Mutating a nanobody against a bacterial ArsR-type helix-turn-helix protein

The surface this nanobody covers is a largely helical stretch at the target's C-terminal end, together with a tyrosine from an earlier helix, and it mixes hydrophobic and charged side chains. The target is a bacterial HTH arsR-type domain-containing protein. All structures and binding effects here are computed rather than measured, and could be mistaken.

Target sequence: MIAQYEKLFKALGDKSRLRILKMLELRPMCVCEIRYILKLSQPTVSGHLKILKEAGLVKDKKNGLWVTYSIKKDRLNNGVLNILKNLEKDSQIRKDLKLVESISREIVSRL

Starting nanobody: QVQLVESGGGLVQPGRSLRLSCAASGYDDPFPVMAWYRQAPGKQRELVASIFVDGITVYADSVKGRFTISRDNGKNTVYLQMNSLKPEDTAVYYCNVGARRYWGQGTQVTVSS

Folding the sequences together gives this model.
Amino acid sequence: MIAQYEKLFKALGDKSRLRILKMLELRPMCVCEIRYILKLSQPTVSGHLKILKEAGLVKDKKNGLWVTYSIKKDRLNNGVLNILKNLEKDSQIRKDLKLVESISREIVSRL
Amino acid sequence: QVQLVESGGGLVQPGRSLRLSCAASGYDDPFPVMAWYRQAPGKQRELVASIFVDGITVYADSVKGRFTISRDNGKNTVYLQMNSLKPEDTAVYYCNVGARRYWGQGTQVTVSS
Repeated sequence: MIAQYEKLFKALGDKSRLRILKMLELRPMCVCEIRYILKLSQPTVSGHLKILKEAGLVKDKKNGLWVTYSIKKDRLNNGVLNILKNLEKDSQIRKDLKLVESISREIVSRL
Repeated sequence: QVQLVESGGGLVQPGRSLRLSCAASGYDDPFPVMAWYRQAPGKQRELVASIFVDGITVYADSVKGRFTISRDNGKNTVYLQMNSLKPEDTAVYYCNVGARRYWGQGTQVTVSS
């Protein structure tokens, strides 16, 4: 049990992973959308998503030729998201969420 | 409340040009992405072009080199210059903001002899 909690808190201890969680709170997203917003390489974003998935915070789903990520909904993760609620006031998070609402896989995959 | 008003559609002969405009209102900031979609009869709505607030553009393969998207951030207006029009470009063209959330009424473009 303590090892799983260590993994969870280590996963939360990164600016990019916190941004990913707040974005995924809005809707499921593909790696291409997440990397566009973060301005990071695909391997870097995939590494962050792996860490979040292994911590039990996100899940993936294959949708045709692409993979989407979403928040894994359970009582523990709802508590985590509630702790992070005030991040919605952060200027970078607000910019991120505006982009989430403005882009789609169709648009950014063609970049 | 976001409102989008499209204009500039019509009937033209193949090889001719049209310019579509879409004025957005009802919000405080420039939209990060503005886009044009089109829907031909019996087909699904498809992306034609999009333009980001910083000027980056994206085009469908079928329109690259013929269509040019542009925007005026001061007027919150997006344009689509459509050159060398073909019969297969015939469709209702829709202005979009907010990742498929807000749509205009559509403007008919018909390319026919």

Numbering is sequential along each chain and follows no antibody scheme. Each candidate carries one mutation in the nanobody and is compared with the baseline, the best design so far.

1. Problem: D29 in CDR1 forms a salt bridge with target K98. Say whether D29Q raises predicted binding. Solution: It doesn't; it lowers it. The candidate has no reliable placement on the target, but losing the charge that pairs with the lysine is a plausible cause.

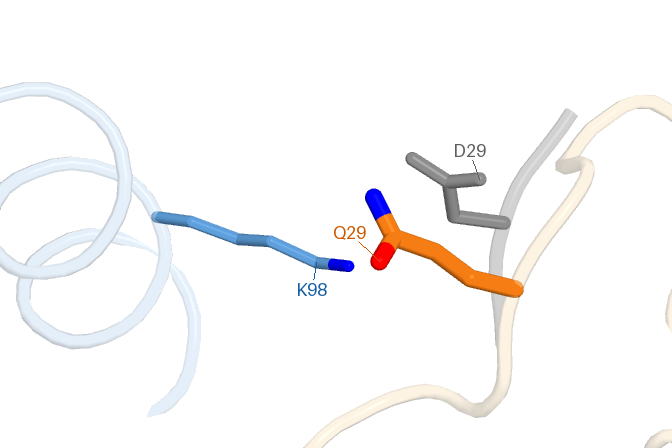
D29Q beside target K98, with the old side chain in gray, the new one in orange and the target in blue. The close-ups each come from a single predicted structure, whose polar contacts are dashed; some don't hold up in repeat predictions, and the text doesn't count them.

2. Problem: F52 in CDR2 rests against target Y36, I107 and L111. Does F52I make a better or a worse binder? Solution: A worse one, by prediction. No dependable bound arrangement emerges. Isoleucine is still hydrophobic, but may lack the breadth to span this patch as a ring does.

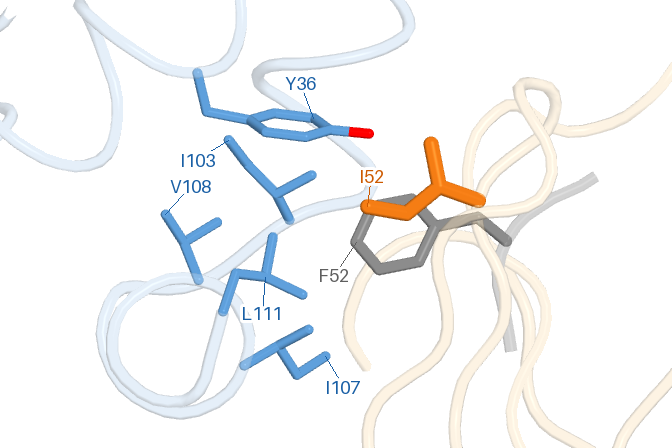
F52I among target Y36, I107 and L111.

3. Problem: P32 in CDR1 lies against target K98, L99 and S102. If the baseline acquires P32A, which way is binding expected to move? Solution: Downward, most likely. The new contacts are uncertain, though alanine offers less surface and may loosen a loop that proline stiffens.

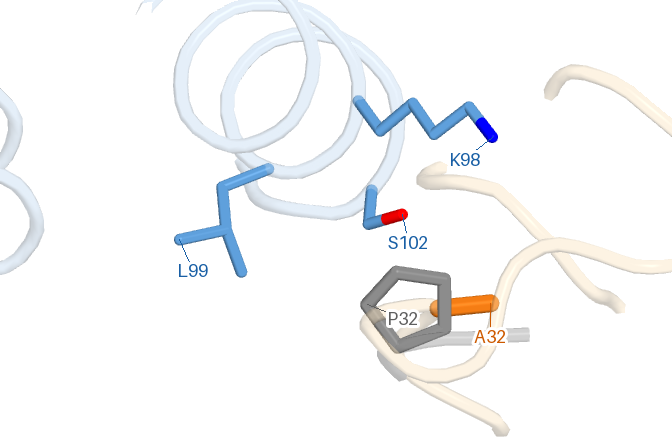
P32A with target K98, L99 and S102.

4. Problem: V33 in CDR1 touches target S102. Say whether V33F raises predicted binding. Solution: No, it lowers it. The nanobody cannot be placed with confidence, perhaps because the ring needs more room than the site offers.

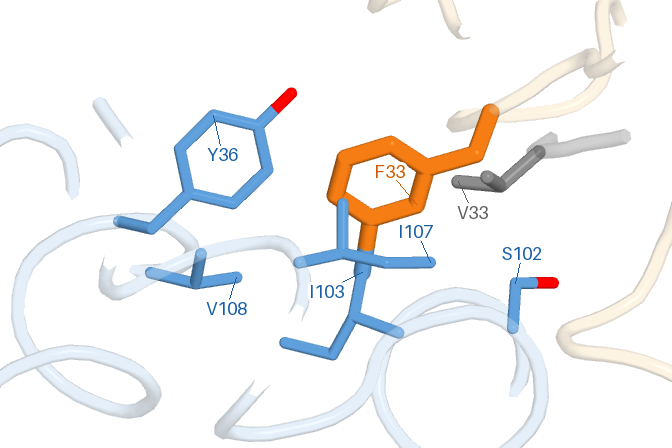
V33F near target Y36, S102, I103 and I107.

5. Problem: S50 in CDR2 sits against target I107. Assess whether S50K gives a better or a worse binder. Solution: A worse binder is predicted, with no clear way of docking. A long, charged lysine probably fits poorly beside the target's isoleucine.

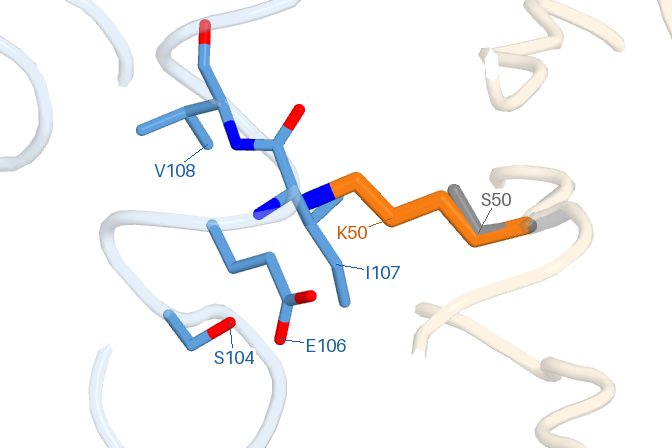
S50K laid onto the baseline's pose, near target S104, E106, I107 and V108.

6. Problem: Suppose F52L replaces the CDR2 ring that meets target Y36, I107 and L111. Where does predicted binding go? Solution: Down, and the bound geometry is unresolved. With leucine and isoleucine both falling short, hydrophobicity alone seems insufficient here.

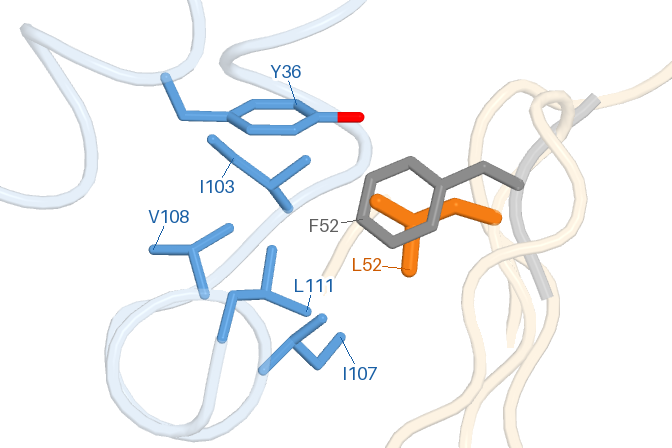
F52L among target Y36, I107 and L111.

7. Problem: A99 in CDR3 touches target S102 and I103 and shares a backbone-to-backbone hydrogen bond with E101. Say whether A99R raises predicted binding. Solution: It does, and A99R joins the baseline. Arginine keeps those contacts, reaches target R27 and S104, and hydrogen-bonds to the backbone of I103. These gains apparently outweigh the cost of bringing a positive charge close to target R27.

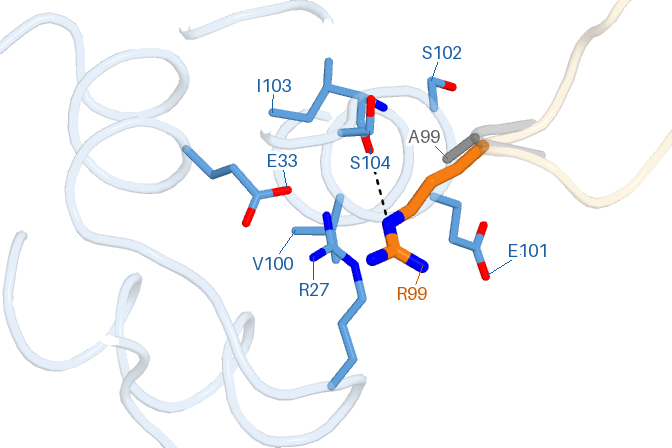
A99R with target R27, E101, S102, I103 and S104.

8. Problem: V33I adds one carbon to the CDR1 valine beside target S102. Is the candidate a better or a worse binder? Solution: Worse, as modelled. Isoleucine keeps S102 and also touches target I103 and I107, so the contacts do not explain the decline.

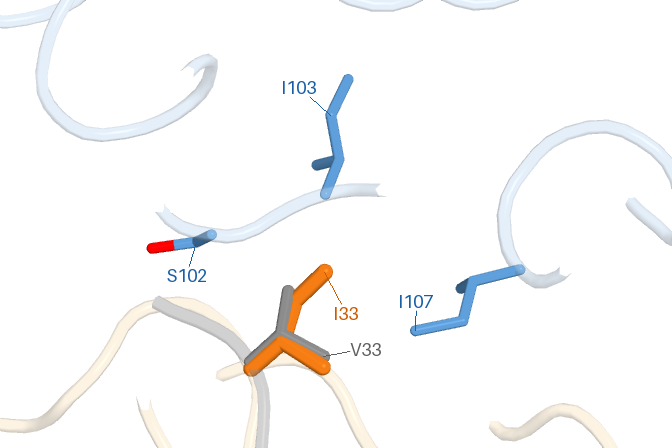
V33I with target S102, I103 and I107.

9. Problem: G98 in CDR3 only grazes target E101. If the baseline takes on G98K, which way is binding expected to move? Solution: Sharply downward. Despite the nearby glutamate, no convincing complex forms. The loop may need glycine's flexibility, or may have no room for a long side chain.

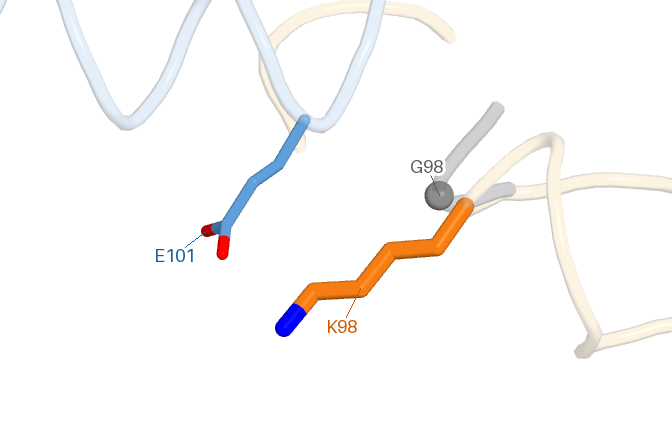
G98K laid onto the baseline's pose, beside target E101.

10. Problem: R99 in CDR3 contacts target R27 and the stretch from E101 to S104. Say whether R99S raises predicted binding. Solution: It doesn't; it lowers it greatly, leaving the nanobody's position in doubt. Serine can form hydrogen bonds, but is presumably too short to reach as arginine does.

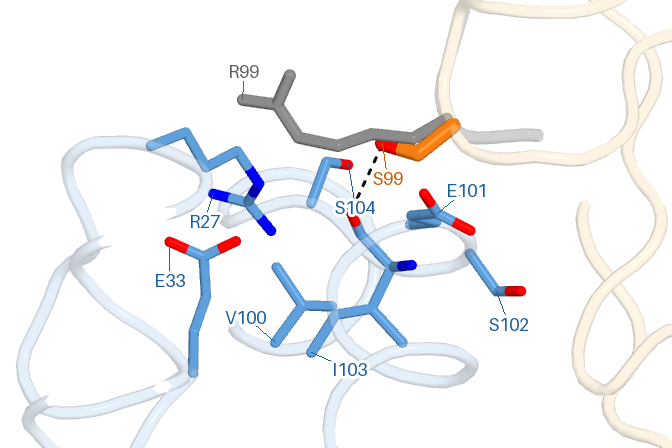
R99S with target R27, E101, S102, I103 and S104.

11. Problem: V33F again replaces the CDR1 valine touching target S102, this time with R99 in the nanobody. Does it make a better or a worse binder? Solution: A far worse one, by prediction, with no trustworthy placement. The changed CDR3 does not rescue the mutation, and crowding remains a likely reason.

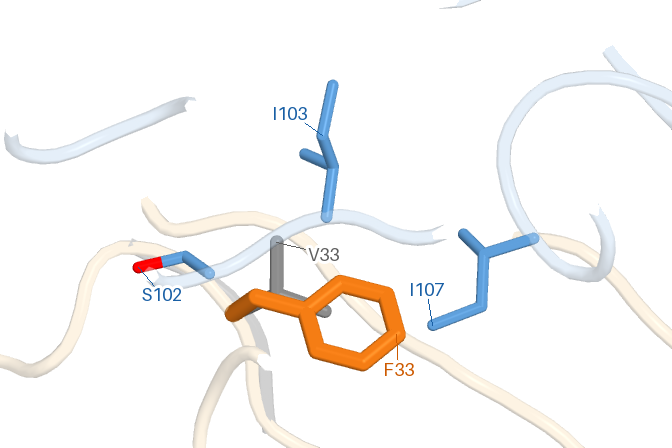
V33F laid onto the baseline's pose, with target S102, I103 and I107.

12. Problem: Imagine F52P at the CDR2 position facing target Y36, I107 and L111. Which direction does predicted binding take? Solution: Steeply downward, and the contacts cannot be read reliably. Proline removes the aromatic ring and may also distort the backbone.

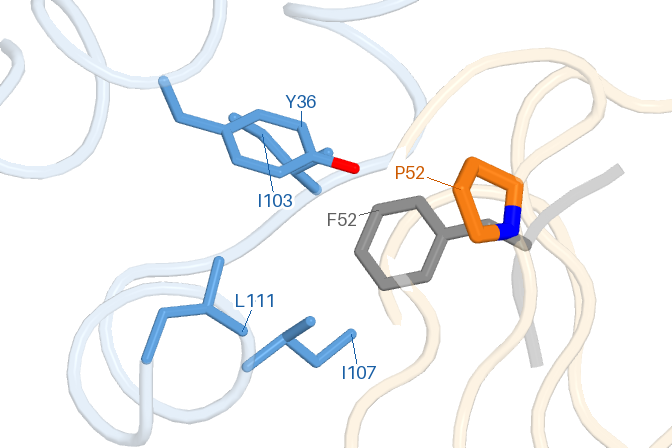
F52P among target Y36, I103, I107 and L111.

13. Problem: V33G removes the CDR1 side chain that meets target S102. Say whether this raises predicted binding. Solution: No, it falls a long way, and no settled arrangement is found. Since larger residues also lose, valine may be just the size to fill this space and support the loop.

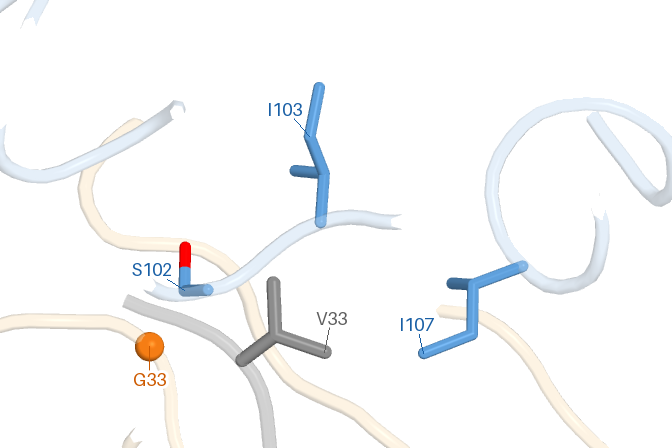
V33G with target S102, I103 and I107.

14. Problem: S50A strips the hydroxyl from the CDR2 serine against target I107. Is the result a better or a worse binder? Solution: A better one is predicted, and S50A is carried forward. Alanine touches the same isoleucine. The likely benefit is a small, nonpolar group against a hydrophobic neighbour, which also fits the loss with lysine.

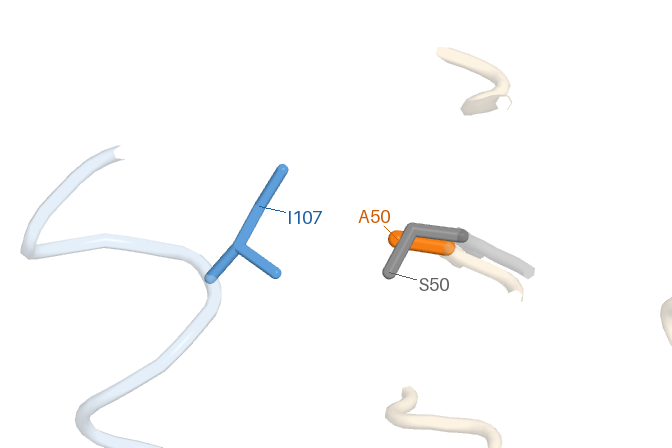
S50A beside target I107.

15. Problem: In the current baseline, P32 of CDR1 touches target L99 and S102. With P32Y, which way is binding expected to move? Solution: Upward, and the mutation is kept. Tyrosine retains both contacts, adds target Y36 and I103, and hydrogen-bonds to Y36. Elsewhere, nanobody V58 gains contact with target I107 and nanobody R99 settles against target E101, while nanobody D29 loses its salt bridge to K98 and V33 leaves target S102. The ring's wider coverage and its hydrogen bond probably more than repay those losses.

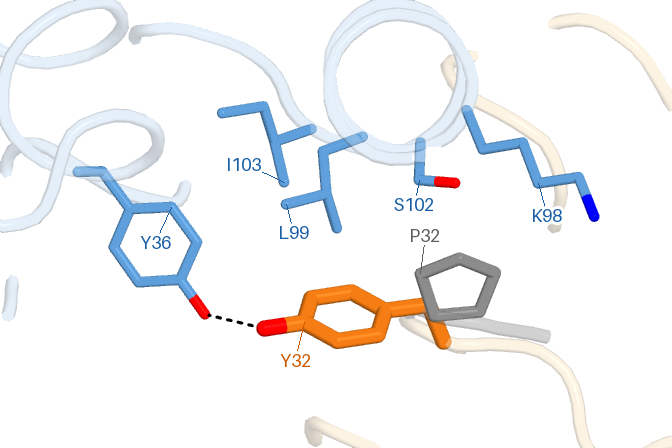
P32Y with target Y36, K98, L99, S102 and I103.

16. Problem: R99 in CDR3 now lies against target R27, E101, S102 and I103, with hydrogen bonds to the backbones of E101 and I103. Say whether R99Q raises predicted binding. Solution: It doesn't; it lowers it. Glutamine removes the like-charge pairing and hydrogen-bonds to target R27. It keeps the backbone bond to target E101, but gives up the packing there and the bond to I103. Arginine's reach seems worth more than relief from the repulsion.

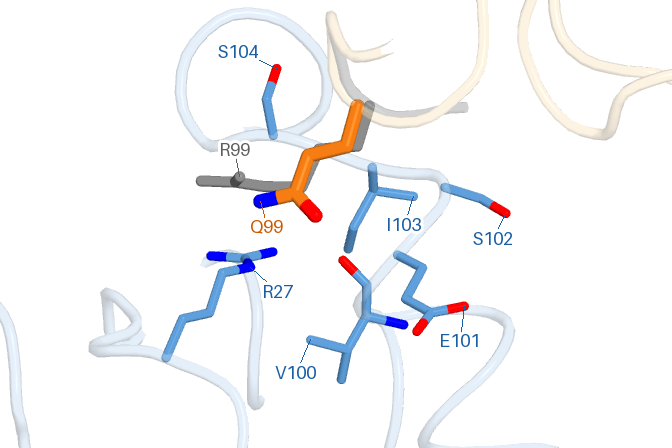
R99Q with target R27, E101, S102 and I103.

17. Problem: Y32 in CDR1 hydrogen-bonds to target Y36 and nestles among Y36, L99, S102 and I103. Does Y32R give a better or a worse binder? Solution: A worse one, as computed. Of those partners arginine keeps only L99, and its charge sits near target K98. Nanobody V33 regains target S102, while V58 loses target I107. Lost packing and charge repulsion probably both contribute.

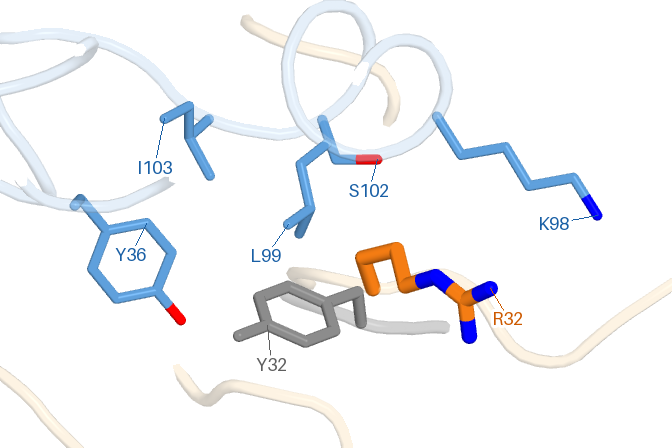
Y32R with target Y36, K98, L99, S102 and I103.

The best design is candidate 15, which combines A99R, S50A and P32Y. It is predicted to bind far better than the starting nanobody, with moderate confidence in the modelled interface.

Final nanobody: QVQLVESGGGLVQPGRSLRLSCAASGYDDPFYVMAWYRQAPGKQRELVAAIFVDGITVYADSVKGRFTISRDNGKNTVYLQMNSLKPEDTAVYYCNVGRRRYWGQGTQVTVSS

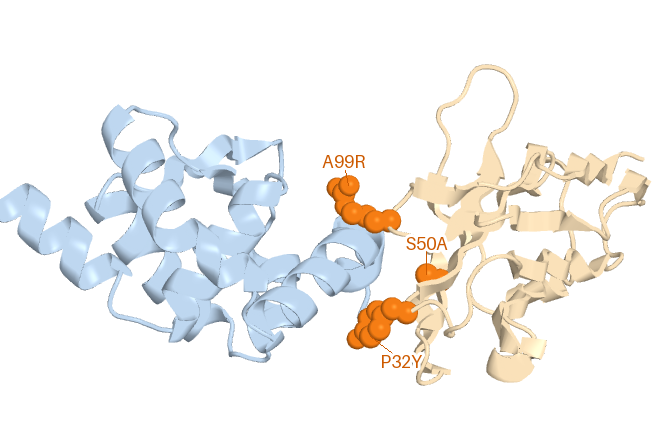
The whole final complex, with the target in pale blue, the nanobody in pale orange and the side chains changed by P32Y, S50A and A99R as orange spheres.

Against this target, the predictions favor aromatic residues over the patch formed by its Y36, L99, I103, I107 and L111. Tyrosine at nanobody position 32 covers one side and adds a hydrogen bond, and phenylalanine at 52 covers the other. Beside target I107, they favor compact nonpolar residues: valine at 33 and alanine at 50. In CDR3, they favor arginine at 99, long enough to lie along the target and bond to its backbone. Nanobody L47 and V58 also contact target I107 and R110, and nanobody R100 forms a salt bridge with target E106, though no candidate tests these positions.

The predictions disfavor aliphatic replacements at 52, larger or smaller residues at 33, shorter ones at 99, lysine at 50 or 98, and alanine or arginine at 32. Aspartate at 29 is preferred to glutamine in the starting design, although its salt bridge is absent from the final one. Overall, they reward close fit and hydrogen bonding more consistently than simple matching of charges.